The target is a DUF507 domain-containing protein from Candidatus Paceibacterota. Its binding site is mostly helical, with hydrophobic side chains bordered by charged and polar ones.

Target sequence: MNTNSDYQQVLDTFKEHLLASGVPEQETGFILGRILRKIVEEVAEHIKNTVGEDVINTQQAEIARLFQEKAGQTIDSYRMQVVEKLLAEYEAA

Starting nanobody: EVQLVESGGGLVQAGGSLRLSCVASGITIGLNPLAWYRQPPGNERDWVATIFPKATLYADSVKGRFTVSRDNAKNTLYLQMNSLEPEDTATYYCWDVTNDIWGQGTLVTVSS

Backbone model:
Amino acid sequence: MNTNSDYQQVLDTFKEHLLASGVPEQETGFILGRILRKIVEEVAEHIKNTVGEDVINTQQAEIARLFQEKAGQTIDSYRMQVVEKLLAEYEAA
Amino acid sequence: EVQLVESGGGLVQAGGSLRLSCVASGITIGLNPLAWYRQPPGNERDWVATIFPKATLYADSVKGRFTVSRDNAKNTLYLQMNSLEPEDTATYYCWDVTNDIWGQGTLVTVSS
Repeated sequence: MNTNSDYQQVLDTFKEHLLASGVPEQETGFILGRILRKIVEEVAEHIKNTVGEDVINTQQAEIARLFQEKAGQTIDSYRMQVVEKLLAEYEAA
Repeated sequence: EVQLVESGGGLVQAGGSLRLSCVASGITIGLNPLAWYRQPPGNERDWVATIFPKATLYADSVKGRFTVSRDNAKNTLYLQMNSLEPEDTATYYCWDVTNDIWGQGTLVTVSS
């Protein structure tokens, strides 16, 4: 099993699908930007809900450790799930 | 508040290279999606590249020639442009999608 994050490939494939469907490059960039913003917001909210409100005062390495301990997965693994979910939601709309 | 300031533009001959900088304040580079766009003279802005944690996406016209990178210590995003062509002539902008903030732009002119 490939342990590298696949969200680079997933995002590249999504971009290629938009271009192939006739979406101009300018609009493709805006669509990607908006989806990526939602991904960042959803991941940040879940981290805060999982490790607590003190996330602002907690070092990044400790946040990653606490998230893995409490959620049973890495932040990167969760981010990949959010990427796939939000891309699927965009395509279904 | 978020501020983005581009620099590093200038005149360069075709086939040359140039590195642009986007200095950010009010955000941590690598947490928000940031994009490079360019506006050729008399035209609309075209997408160049977008950076996200552990992913960078490029317009097909620049893929393989342009590279986005960052320097955490300086909170600065870079655009390394290689194999420049006259068609790359444009004002280059940094864009923070989350806050809808654009920089002032930096002019790149590629002469033949």

Numbering runs sequentially along each chain, without an antibody scheme. All structures here are modeled, so read every effect on binding as a prediction, not a measurement.

Initially, the binder's CDR2 loop lies against target Tyr7, Gln8 and Leu11, CDR1 meets target Leu36 and Val40, and CDR3 reaches target Gly33 and Arg37. The framework covers target Lys15 and Phe30.

## Variant 1

What does T50M + T98E do to the starting design?

Result: A predicted loss. Binder Met50 reaches target Leu32, Gly33 and Leu36, where threonine only grazed Leu36. Binder residue 98 leaves target Arg37 for Val40, so the new glutamate gains a hydrophobic neighbor and no salt bridge, a possible cost.

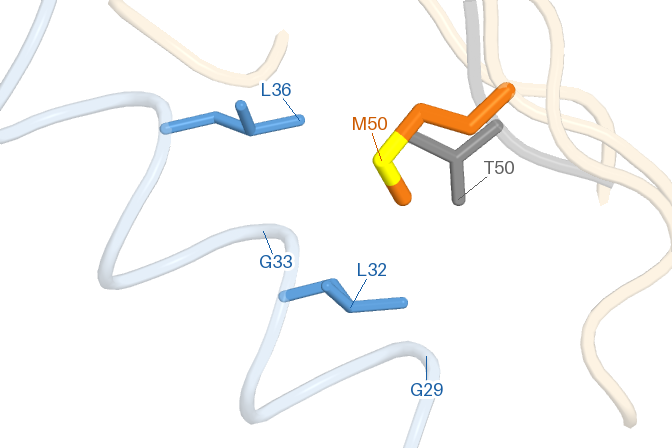
T50M beside target Leu32, Gly33 and Leu36, with the old side chain gray, the new one orange and target residues blue. Throughout, dashed lines are the polar contacts of just the one model drawn; the text follows the consensus of the predictions, so the two can differ.

## Variant 2

How does L31T + A55P fare?

Result: It comes out far behind the start in the prediction, with no reliable placement on the target. Binder Leu31 only brushed target Val40, whereas binder Ala55 rested against target Tyr7 and Gln8. Proline restricts the backbone and may distort CDR2, though either substitution could be responsible.

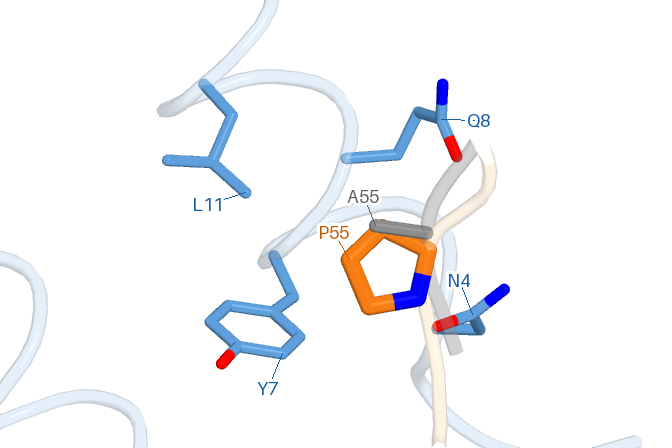
A55P near target Tyr7 and Gln8.

## Variant 3

What happens with A55F + T98I?

Result: The pair is predicted to diminish binding sharply, and the model cannot settle on a complex. Phenylalanine may be too large for alanine's spot beside target Tyr7 and Gln8. Binder Ile98 also removes a hydroxyl next to target Arg37.

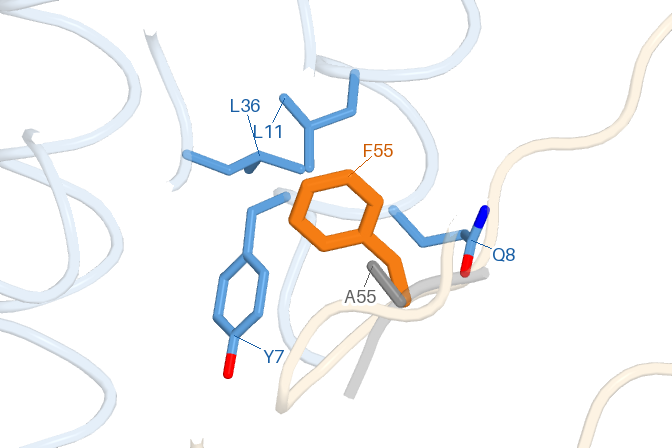
A55F overlaid on the earlier pose, near target Tyr7 and Gln8.

## Variant 4

Where does L57W + T98V stand?

Result: A large predicted loss, so the start remains the best design so far. Binder Leu57 sat among target Leu11, Asp12 and Leu32, where tryptophan's double ring may not fit. Binder Val98 is less polar than the threonine that met target Arg37. Without a dependable structure, these explanations are tentative.

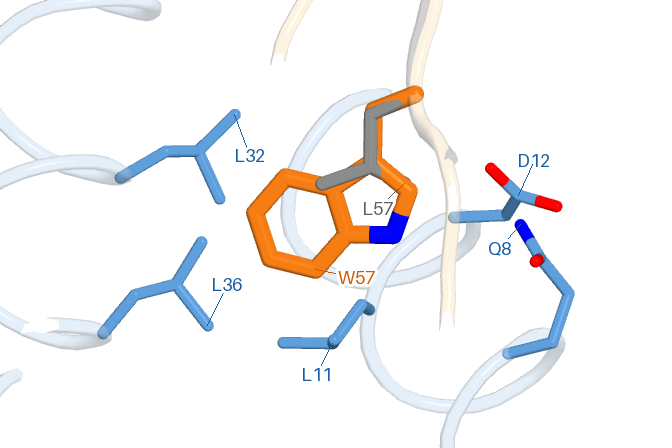
L57W overlaid on the earlier pose, among target Leu11, Asp12 and Leu32.

## Variant 5

What is the effect of L57I + V97I?

Result: This variant comes out ahead in the prediction, and both substitutions carry forward. Binder Ile57 keeps target Leu11 and Leu32 while trading Asp12 for Lys15. Binder Ile97 stays on target Gly33 and adds a backbone hydrogen bond to target Arg37.

Elsewhere, binder Thr50 gains target Leu32, and binder Phe52 exchanges target Ile39 for Leu11. Modest reshaping that preserves hydrophobic character seems to suit these helices, though neither substitution can be credited alone.

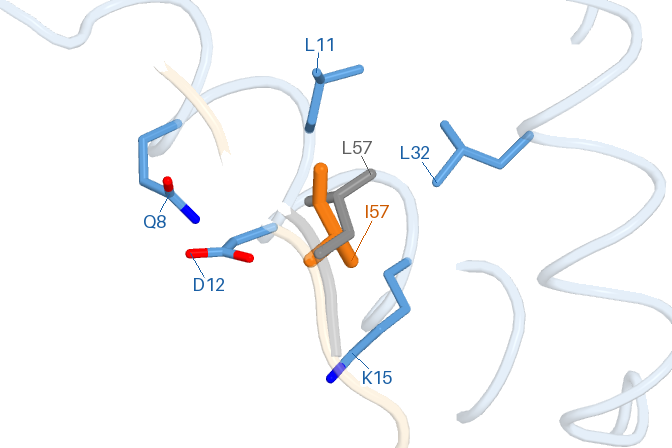
L57I with target Leu11, Asp12, Lys15 and Leu32.

## Variant 6

How does L31R + P33K compare with the best design so far?

Result: It falls far behind in the prediction, and its placement is uncertain. Binder Leu31 had no consistent contact, but binder Pro33 lay on target Leu36 and Val40. Lysine brings charge to that hydrophobic patch, and target Arg37 might repel both new side chains.

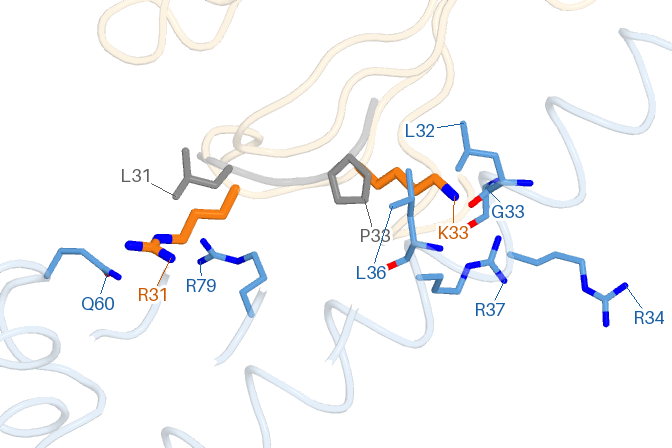
L31R + P33K overlaid on the earlier pose, near target Leu36 and Arg37.

## Variant 7

What follows from K54Y + I57D?

Result: A steep predicted loss, with no trustworthy complex. Tyrosine cannot keep binder Lys54's salt bridge to target Asp76. Binder Asp57 would put a negative charge against target Leu11 and Leu32, probably a poor replacement for isoleucine's hydrocarbon.

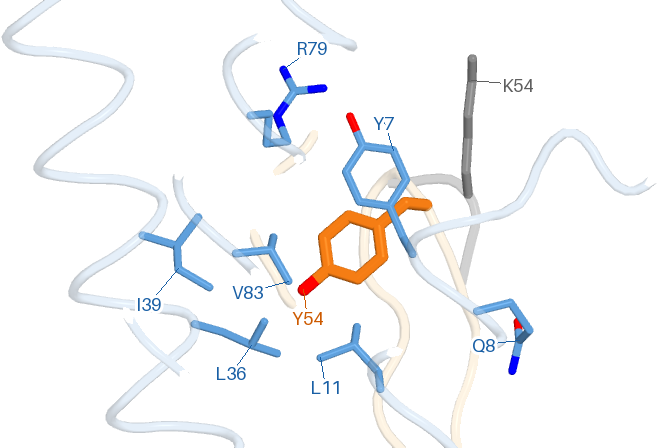
K54Y overlaid on the earlier pose, near target Tyr7, Gln8 and Arg79.

## Variant 8

How does the design respond to A55R + I57P?

Result: These substitutions are predicted to diminish binding greatly, and no clear binding arrangement emerges. Arginine may crowd target Tyr7 and Gln8, while proline may bend the binder's backbone and give up isoleucine's contacts with target Leu11, Lys15 and Leu32.

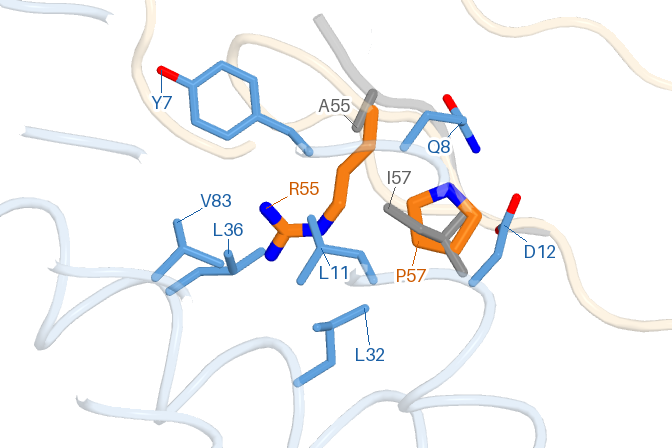
A55R + I57P overlaid on the earlier pose, near target Tyr7, Gln8, Leu11 and Leu32.

## Variant 9

What does F52L + I97G change?

Result: It comes out behind in the prediction, and the binder shifts. Binder Phe52 touched target Leu11, Leu36, Arg79 and Val83; leucine reaches only Tyr7 and Arg79. Binder Gly97 loses the contact with target Gly33 and the backbone bond to target Arg37. The smaller side chains probably anchor the loops less well, despite new contacts elsewhere.

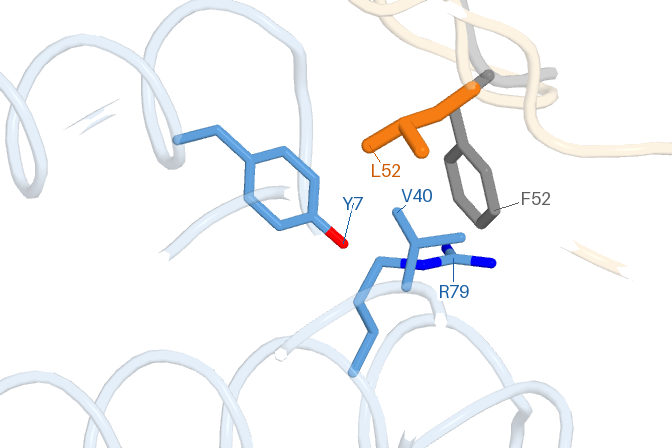
F52L near target Tyr7, Val40 and Arg79, with the old binder overlaid on the new pose.

## Variant 10

What comes of T50V + Y58D?

Result: A large predicted loss, leaving the binder without a convincing position. Binder Thr50 touched target Leu32, and binder Tyr58 bonded to target Lys15 through its backbone. Both replacements could in principle do the same, so the contacts do not explain this outcome.

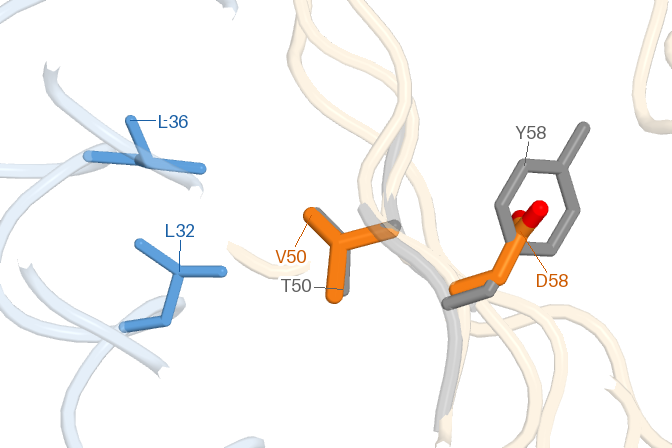
T50V + Y58D overlaid on the earlier pose, with target Leu32 and Leu36.

## Variant 11

How does I57Q + Y58K turn out?

Result: The pair is predicted to diminish binding, so variant 5 remains the best design so far. Binder Gln57 forms hydrogen bonds to target Asp12 and the Leu11 backbone, but both it and binder Thr50 lose target Leu32. The polar bonds may not repay that lost hydrophobic contact. Binder Lys58 keeps the backbone bond to target Lys15.

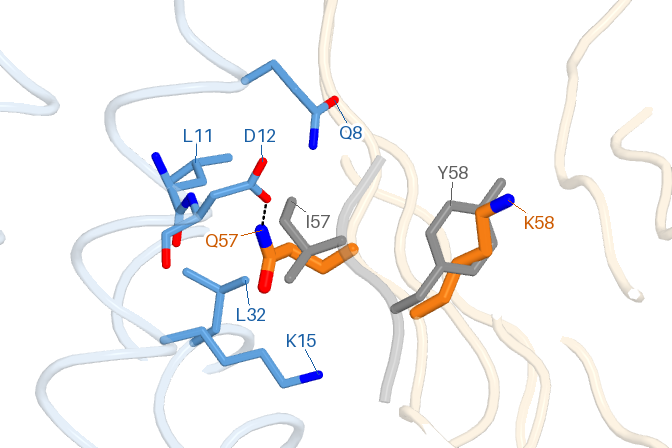
I57Q + Y58K with target Leu11, Asp12, Lys15 and Leu32.

## Variant 12

What does P53G + T56N bring?

Result: A predicted gain, making this the best design so far. Binder Gly53 gives up proline's contact with target Arg79, and binder Asn56 retains the backbone bond to target Gln8. Farther away, binder Tyr37 settles against target Gly29 and binder Ile97 against target Arg37, while other contacts lapse. Glycine may let CDR2 relax, but the contacts offer no clear explanation.

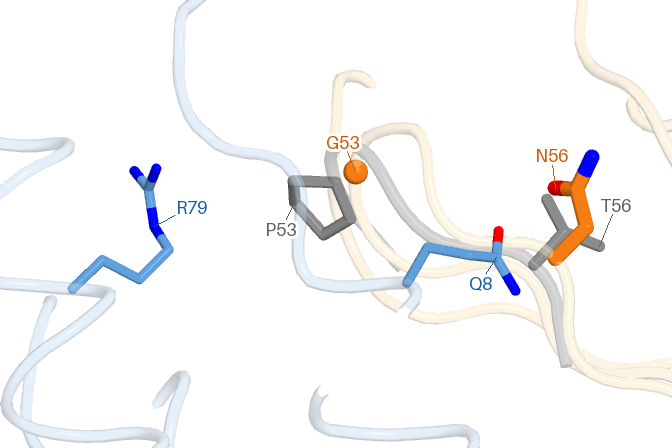
P53G + T56N with target Gln8 and Arg79.

## Variant 13

Where does F52I + D100I land?

Result: Far behind in the prediction, with no credible docking. Binder Phe52 spread its ring across target Tyr7, Leu11 and Leu36, which isoleucine may be unable to span. Binder Asp100 formed a salt bridge with target Arg37, which an uncharged side chain cannot replace.

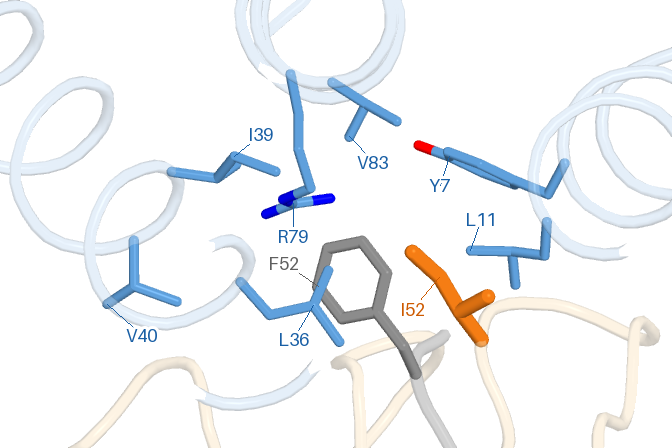
F52I among target Tyr7, Leu11, Leu36 and Arg79.

## Variant 14

How does K54Y + N56Y perform?

Result: It comes out about level in the prediction and is not kept. Binder Lys54 by now only skims target Gln8, and its replacement touches target Asn4. Binder Tyr56 preserves the backbone bond to target Gln8, which needs no particular side chain. Tolerance of K54Y here points toward I57D as the problem in variant 7, although the surrounding design differs.

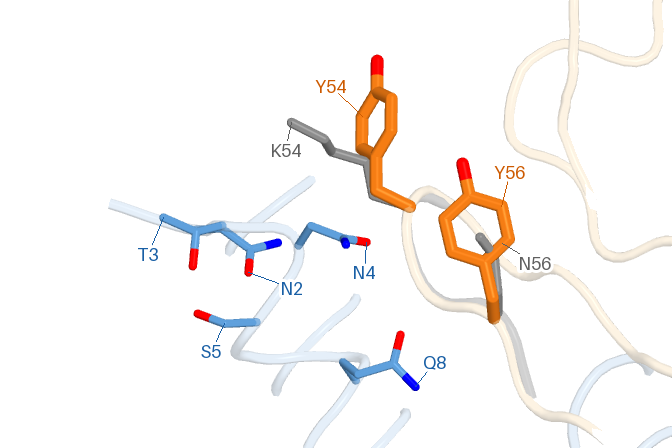
K54Y + N56Y near target Asn4 and Gln8.

## Variant 15

What happens with T50Y + W95Y?

Result: A predicted loss. Binder Tyr50 extends beyond threonine's contact with target Leu32, bonding to the backbone of target Gly29 and Gly33. Binder Tyr95 bonds to target Arg37 but loses tryptophan's contacts with target Phe30 and Gly33. Binder Pro33 also loses target Leu36. The disturbed packing may outweigh the added hydrogen bonds.

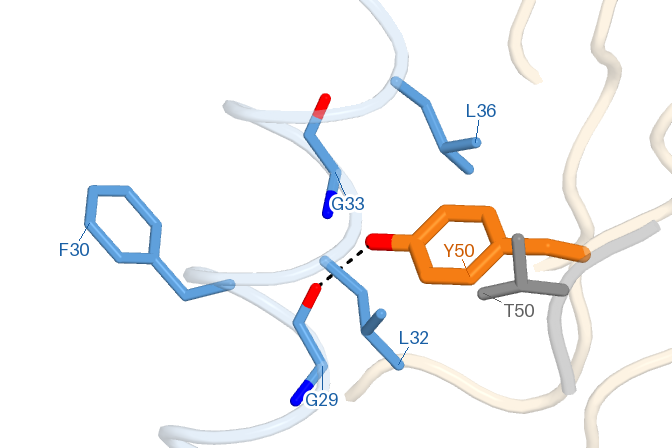
T50Y against target Gly29, Leu32, Gly33 and Leu36.

## Variant 16

What is the effect of G53Q + N56T?

Result: The pair is predicted to boost binding over variant 12 and is kept. Where glycine had no lasting contact, binder Gln53 lies against target Tyr7 and Arg79, and its amide is well suited to the hydrogen bond it makes with Arg79. Binder position 56 returns to threonine, still bonded to target Gln8. That leaves Gln53 as the only difference from variant 5, supporting glutamine over the original proline.

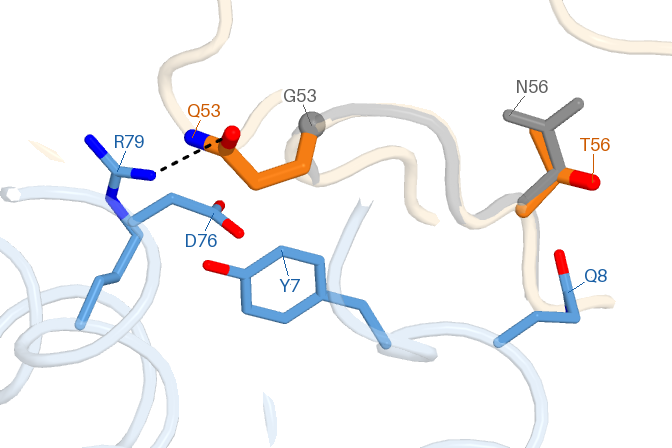
G53Q + N56T with target Tyr7, Gln8 and Arg79.

## Which design leads overall?

Variant 16, carrying P53Q + L57I + V97I relative to the start, comes out far ahead of that design in the prediction, with a confidently modeled interface.

Final sequence: EVQLVESGGGLVQAGGSLRLSCVASGITIGLNPLAWYRQPPGNERDWVATIFQKATIYADSVKGRFTVSRDNAKNTLYLQMNSLEPEDTATYYCWDITNDIWGQGTLVTVSS

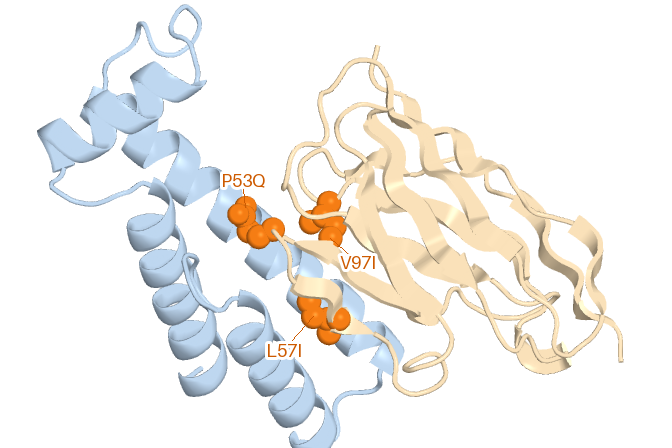
The final complex, with the target pale blue, the binder pale orange and side chains that differ from the start as orange spheres.

## What does this target want from a binder?

The predictions favor a hydrophobic center: aromatic Phe52 and aliphatic Ile57 on the binder cover target Tyr7, Leu11, Leu32 and Leu36, with binder Pro33 on target Leu36 and Val40. The binder's aromatic Tyr37, Trp95 and Trp102 meet target Phe30, and its Ile97 lies over target Gly33 and Arg37.

Around that center, they favor matched polar partners: binder Gln53 for target Arg79, binder Asp60 for target Lys15, and binder Asp100 for target Arg37. Binder positions 56 and 58 bond through the backbone, and 56 accepts varied side chains.

Because substitutions came in pairs, the cautions are inferences. On the binder, the predictions favor keeping Ala55 small and Thr50 unchanged. They disfavor charge at 33, smaller aliphatic residues at 52, and polar residues, tryptophan or proline at 57. Variants that add hydrogen bonds while giving up established hydrophobic contacts come out behind in the prediction.